Interviewer: An arginine juts from a helix at the site this nanobody faces on its target, an HTH merR-type domain-containing protein from Pseudomonadota.

The target sequence is: MTKQQFLTNAGVEVQTLEFWIEQQWLIPEQTATDMNFSDTDVARAHLIRDLKGDLGVNDEGIDVILHLVDQLHGLRRAFEQLQDDLQRPPSR

The starting nanobody is: DVQLVESGGGLVQAGGSLRLSCAASGFTFRNYAMYWGRQAPGKGREWVSFIGSIGGITAYASSVKGRFTISRDNAKNTLYLQMNNLKPEDTALYYCAKDKNPYKYDGFSWGQGTQVTVSS

Here is the predicted structure of the unmutated complex.
């Protein structure tokens, strides 16, 4: 999806998105001319908004939480590799 | 451009030790979990070890647990694998890897590898 579609779907302002990309809390696919966002990027944006808005987590806490979540995904991938080749991610 | 360059491989006697290094560039190293993998001749690729982005979370394949230690130096953008009590079955091409994206299943970036050969 486009940047504008993402801002609408995630309910975030452009300045907020720019800050999140700068912090690498979101890592959208970049092309030579544009950014492409996925449904996974929308889900991540909702998580960040929920942590900040609903739970009152400060920026330092959001950074820690996202790093822990990403490490859990990496650890799960390592566990799944006991069943599969490292060079072939599981089919989805 | 992501670059992962492994070094430190070589020929070693069984029971010996080697320390592998992986120099990383082209991405913010401290934000990515890192992996070591290996491929023995005529066999499939095998996951060896994992380390979290901050280095507090580690995991090992059962075949290397207690003998291998993964570590990282985020200031030097370098990943390490200390291999102790090496066995002939550890002979393989060793490579480091990262997920292309930390929260998407969109594949791996990996290096060309460094050869480890363990003689009996």
């Amino acid at each position: 999806m486009t940047k504008q579609q993402f801002l609408t779907n995630a309910g975030v302002e452009v300045q907020t998105l720019e800050f999140w990309i700068e912090q690498q809390w979101l890592i959208p696919e970049q092309t030579a001319t544009d950014m492409n966002f996925s449904d996974t990027d929308v889900a991540r944006a909702h998580l960040i908004r929920d942590l900040k808005g609903d739970l009152g987590v400060n920026d330092e806490g959001i950074d820690v939480i996202l790093h822990l979540v990403d490490q859990l995904h990496g650890l799960r991938r390592a566990f799944e590799q006991l069943q599969d080749d490292l060079q072939r991610p599981p089919s989805r | 451009d992501v670059q992962l360059v492994e070094s430190g491989g070589g020929l070693v006697q069984a029971g010996g030790s080697l320390r592998l290094s992986c120099a990383a560039s082209g991405f913010t190293f401290r934000n990515y979990a890192m992996y070591w993998g290996r491929q023995a001749p005529g066999k499939g690729r095998e996951w060896v070890s994992f380390i979290g982005s901050i280095g507090g979370i580690t995991a090992y394949a059962s075949s290397v647990k207690g003998r291998f230690t993964i570590s990282r130096d985020n200031a030097k953008n370098t990943l390490y694998l200390q291999m102790n009590n090496l066995k002939p079955e550890d002979t393989a091409l060793y490579y480091c890897a990262k997920d292309k994206n930390p929260y998407k299943y969109d594949g791996f970036s990996w290096g060309q590898g460094t050869q480890v050969t363990v003689s009996s």

How should we read the comparisons?

Designer: Every gain, loss or lack of effect is a computed estimate, as is every structure, and none is measured. Each mutant is compared with the template, meaning the best design so far. Residues are numbered sequentially along each chain, without an antibody numbering scheme.

Interviewer: What does F108Y do in the binder's CDR3?

Designer: It is predicted to be tolerated, with no clear gain, so the template stays. The phenylalanine only grazes target R77, and the tyrosine similarly grazes target Q81, while binder Y105 gains packing against target H73. There seems to be room for a hydroxyl at this edge of the interface.

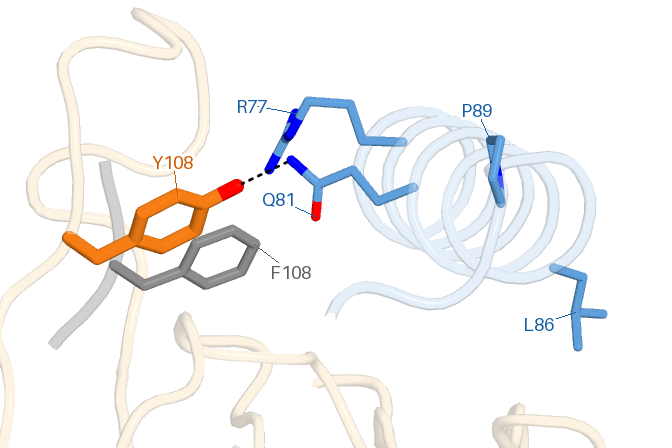
F108Y, with the old side chain in gray, the new one in orange and target residues R77, Q81, L86 and P89 in blue. Throughout, dashed lines are the polar contacts of just the one model drawn; the text counts only contacts that most of the models share.

Interviewer: And I57T, in CDR2?

Designer: Predicted binding is greatly reduced. Binder I57 rests against target Q71, whereas the threonine mutant cannot be placed reliably on the target. A shorter, more polar side chain probably covers that stretch of helix less well.

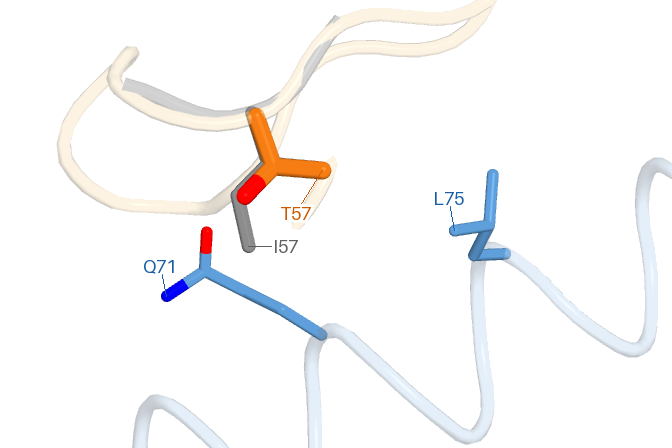
I57T laid onto the template's pose, with target Q71 and L75.

Interviewer: What happens with F108S?

Designer: The modelled interaction gets much weaker, and no dependable pose emerges. The slight contact between F108 and target R77 hardly explains so large a loss. The ring may support the binder's own CDR3 in a way that a small, polar serine cannot.

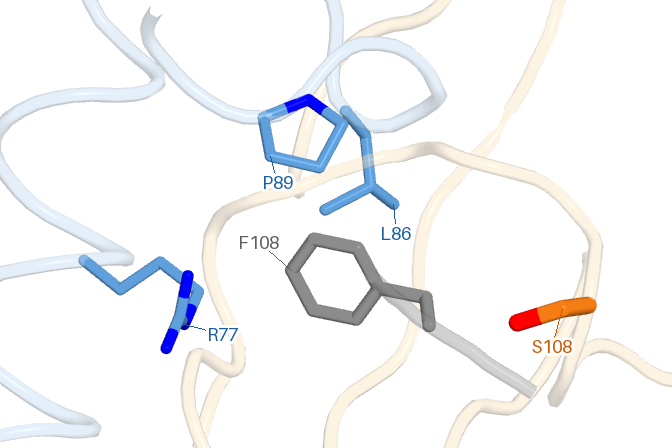
F108S laid onto the template's pose, with target R77, L86 and P89.

Interviewer: How does D99K, also in CDR3, fare?

Designer: It is predicted to be highly damaging. Binder D99 forms a salt bridge with target R77, the helical arginine you mentioned, and the lysine mutant has no trustworthy pose. Reversing the charge presumably turns that attraction into repulsion.

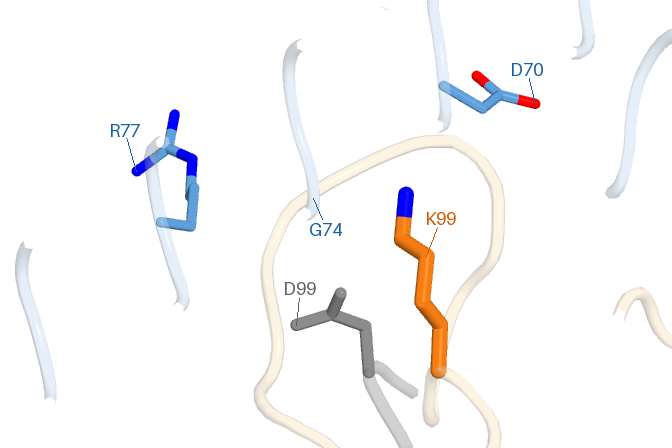
D99K with target D70, G74 and R77.

Interviewer: What about Y103D, further along that loop?

Designer: This substitution is predicted to weaken binding sharply. Binder Y103 lies against target I27, T40, D41 and R44, and hydrogen bonds to D41 and the I27 backbone. The mutant's placement is uncertain, but aspartate would likely give up the ring's packing and bring a negative charge near target D41.

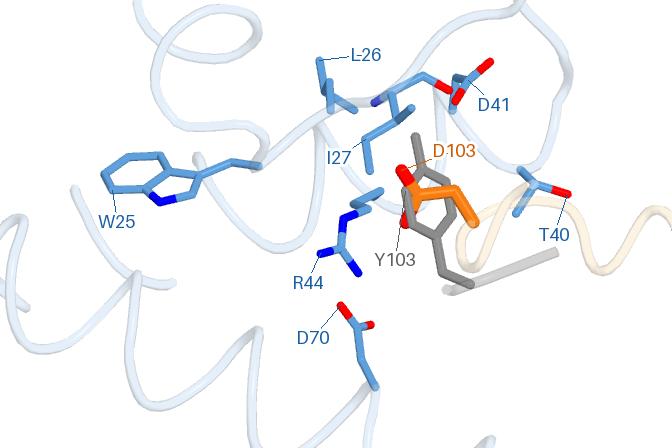
Y103D laid onto the template's pose, with target W25, L26, I27, T40, D41, R44 and D70.

Interviewer: And F108H?

Designer: Predicted binding is reduced, though less severely than with serine, so the starting design is still the template. Phenylalanine's light touch on target R77 gives way to an uncertain pose. Histidine keeps a ring but is smaller and more polar, which may be why it falls between tyrosine and serine.

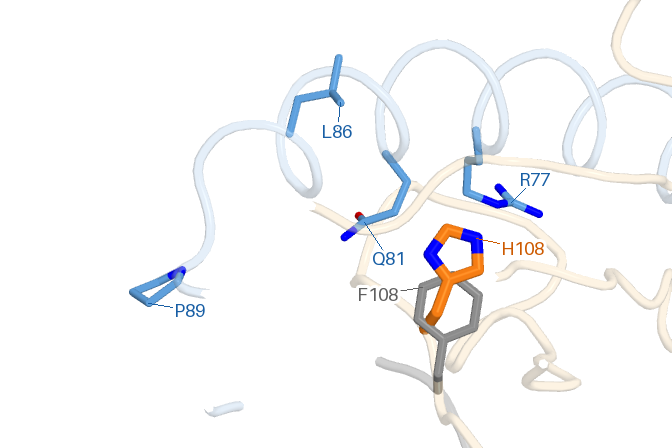
F108H with target R77, Q81, L86 and P89.

Interviewer: What does P102R do in CDR3?

Designer: Predicted binding is improved, and this mutant becomes the template. The proline sits against target I27 and D70. Arginine keeps that packing, reaches target H67 and forms a salt bridge with D70. Elsewhere, binder I54 gains contact with target H67, and binder Y105 with target H73. The new positive charge is also near target R44, but the favorable contacts apparently outweigh any repulsion.

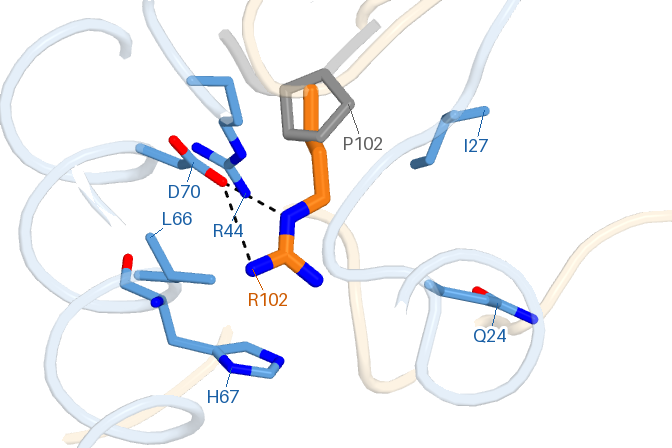
P102R with target Q24, I27, R44, L66, H67 and D70.

Interviewer: How about Y32W, in CDR1?

Designer: The modelled interaction becomes far weaker, so Y32 stays. The tyrosine only brushes target I27, and tryptophan packs against it more fully, but binder T28 loses its hydrogen bond to target Q24. The larger ring may push CDR1 out of position, so that a closer contact in one place has a cost nearby.

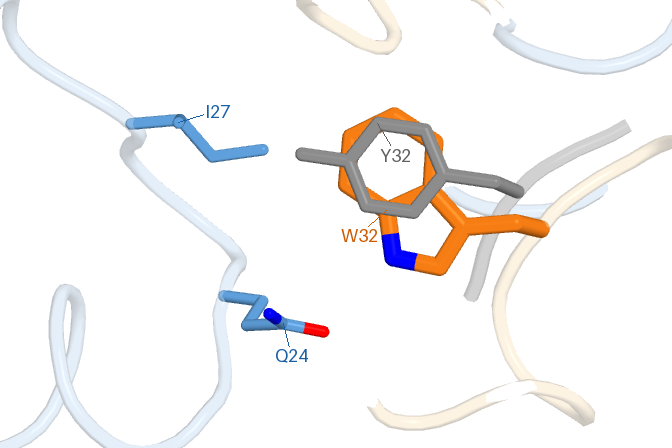
Y32W with target Q24 and I27.

Interviewer: What happens when I54T in CDR2 comes together with Y103F?

Designer: The pair is predicted to be very damaging. In the template, binder I54 packs against target H67 and L68 and makes a backbone hydrogen bond to Q71. Binder Y103 has its earlier contacts and also touches target L26. The mutant has no reliable pose, and this comparison alone cannot divide the loss between the substitutions.

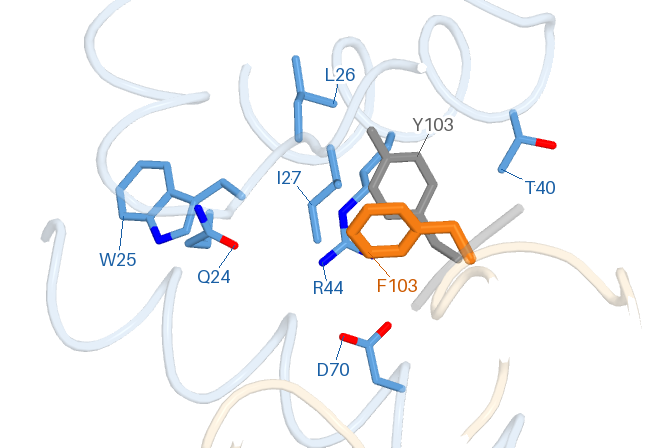
Y103F from the double mutant, with target Q24, W25, L26, I27, T40, R44 and D70.

Interviewer: And Y103F on its own?

Designer: Predicted binding is again greatly reduced, so the template keeps Y103. The mutant cannot be positioned with confidence. Phenylalanine lacks only the hydroxyl, which suggests that tyrosine's hydrogen bonding around target D41 and the I27 backbone matters, and that a ring is not enough. This substitution could account for the double mutant's loss, leaving the effect of I54T unknown.

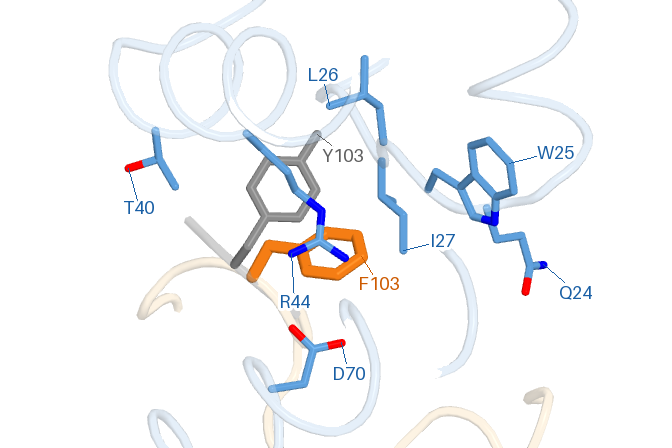
Y103F with target Q24, W25, L26, I27, T40, R44 and D70.

Interviewer: What comes of F50W, in CDR2?

Designer: It is predicted to strengthen binding, and it joins P102R in the template. Phenylalanine covers target G74 and L75, and tryptophan extends to A78 as well. Glycine and alanine leave a shallow patch on a helix, which plausibly suits a broad, flat ring.

The pose also shifts. Binder R30 gains a salt bridge with target D63 and a backbone hydrogen bond to H67, and binder I57 settles against target Q71. In exchange, binder S53 loses its hydrogen bond to Q71, and R102 loses its packing against target H67 and D70. The benefit may come from this whole rearrangement.

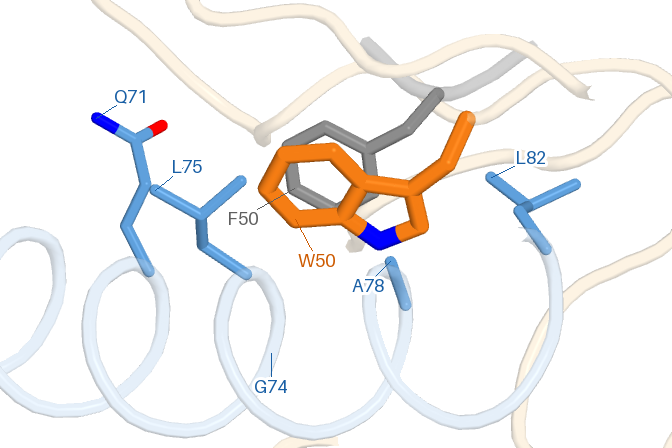
F50W with target Q71, G74, L75, A78 and L82.

Interviewer: How does F108I compare with that template?

Designer: Predicted binding is essentially unchanged, and F108 is retained. In this pose the phenylalanine packs against target R77, which isoleucine only skims. Neither that packing nor an aromatic ring seems necessary if the side chain remains bulky and hydrophobic.

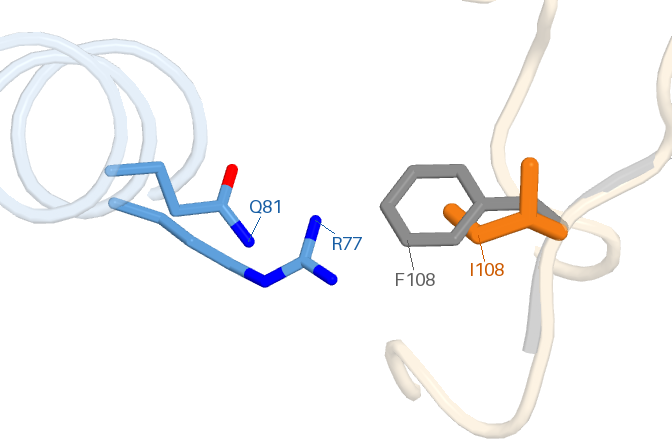
F108I with target R77 and Q81.

Interviewer: What about W50F combined with Y103R?

Designer: Together they are predicted to weaken binding greatly, and neither is kept. No convincing pose is found. W50F removes the larger ring that reaches target A78, while Y103R replaces the hydrogen-bonded tyrosine with a flexible, positive side chain that target R44 might repel. Phenylalanine has already compared less well at position 50, so the loss cannot be assigned wholly to the arginine.

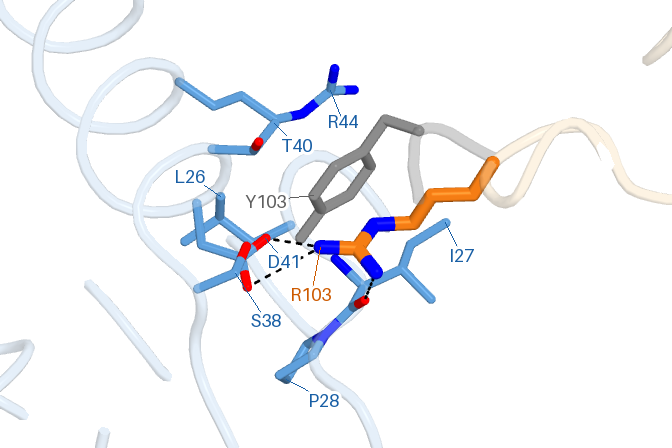
Y103R from the double mutant, with target L26, I27, P28, S38, T40, D41 and R44.

Interviewer: And A33N in CDR1 together with I54S in CDR2?

Designer: The modelled interaction gets stronger, and both substitutions enter the template. Binder A33 has no consistent contact with the target, whereas N33 hydrogen bonds to the backbone of target D70 and lies against Q71. At binder position 54, serine gives up isoleucine's packing on target H67 and L68, keeps the backbone hydrogen bond to Q71 and adds further hydrogen bonding to it.

Binder S53 also gains packing and a hydrogen bond with Q71, while F108 loses its packing against target R77. Glutamine's amide can both donate and accept hydrogen bonds, so compact polar neighbors probably suit it. Neither substitution appears alone, so the credit belongs to the pair.

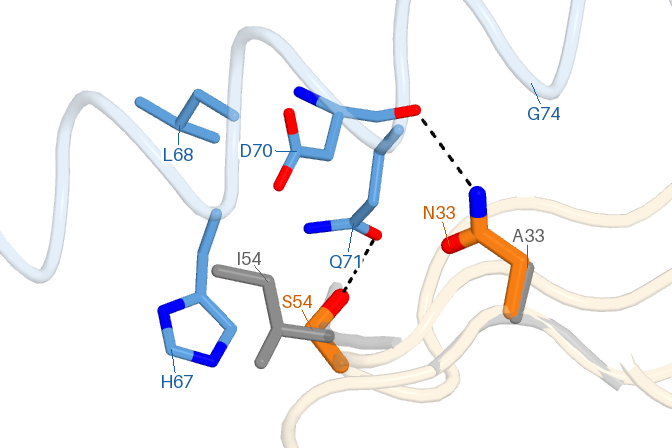
I54S and A33N with target H67, L68, D70, Q71 and G74.

Interviewer: What does F108D do?

Designer: It is predicted to be severely damaging, so the template stands. Phenylalanine lightly touches target R77 and Q81, while aspartate makes no lasting target contact, despite the nearby arginine. Binder W47 gains packing against target A78, but binder Y35 loses its hydrogen bonds to target R77 and Q81, and binder R30 loses a hydrogen bond to target H67. As with serine and histidine, a polar replacement may disturb the binder's own packing and, through it, other parts of the interface.

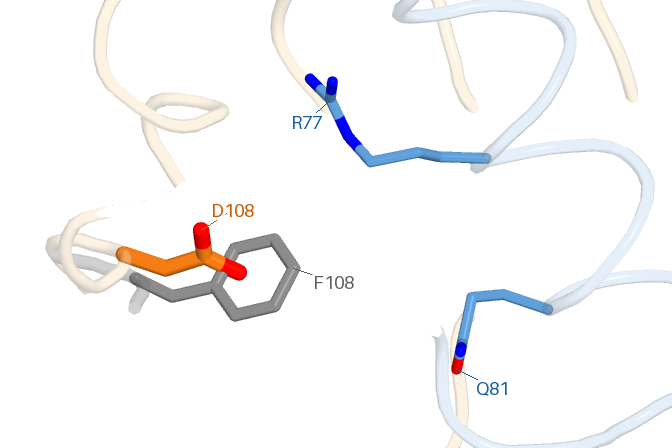
F108D with target R77 and Q81.

Interviewer: How does R102L fare?

Designer: Predicted binding is sharply reduced, and the arginine stays. In the template, R102 makes a salt bridge with target D70, hydrogen bonds to the Q24 backbone and rests against I27. Leucine's side chain cannot make those polar contacts, and the mutant has no well-defined pose. Proline supports a pose without the salt bridge, however, so loop shape or side-chain fit may matter too.

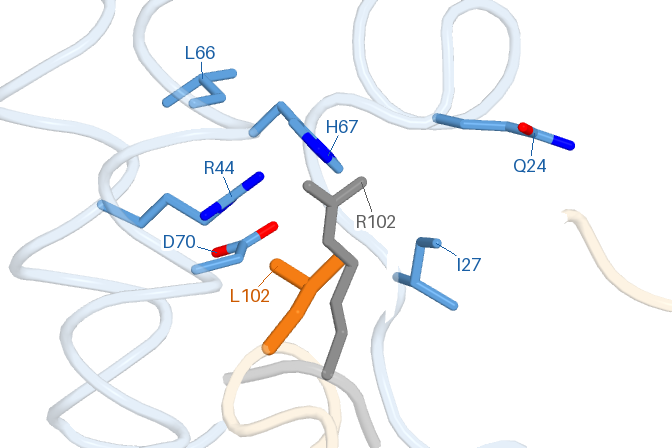
R102L with target Q24, I27, R44, L66, H67 and D70.

Interviewer: Which design comes out best overall?

Designer: The one carrying A33N, F50W, I54S and P102R. Its predicted binding is greatly improved over the start, and its interface is modelled with confidence.

Its sequence is: DVQLVESGGGLVQAGGSLRLSCAASGFTFRNYNMYWGRQAPGKGREWVSWIGSSGGITAYASSVKGRFTISRDNAKNTLYLQMNNLKPEDTALYYCAKDKNRYKYDGFSWGQGTQVTVSS

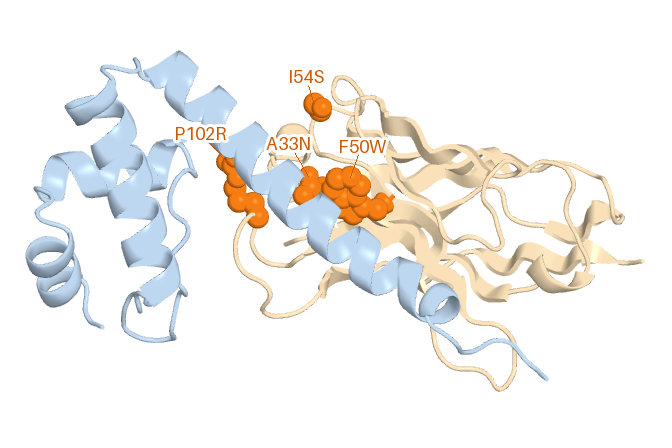
The whole final complex, with the target in pale blue, the binder in pale orange and the side chains that differ from the start as orange spheres.

Interviewer: So what does this target want from a binder?

Designer: The predictions favor a CDR3 that complements the target's charges, with D99 facing target R77 and R102 facing target D70. Binder K104 also pairs with target D41, though no mutant tests it. At position 103 they favor tyrosine, whose ring lies among target L26, I27, T40 and R44 and whose hydroxyl appears important.

Along the target helix, they favor a broad tryptophan at binder position 50 over G74, L75 and A78, and a hydrophobic isoleucine at 57. Around target Q71, the compact polar pair N33 and S54 is preferred. Binder position 108 hardly meets the target, yet it appears to need a bulky, largely nonpolar side chain such as phenylalanine, tyrosine or isoleucine.

The predictions argue against reversing the charge at binder position 99, replacing the tyrosine at 103, or putting leucine at 102 or threonine at 57. They also disfavor enlarging Y32 to tryptophan, and placing serine, histidine or aspartate at 108.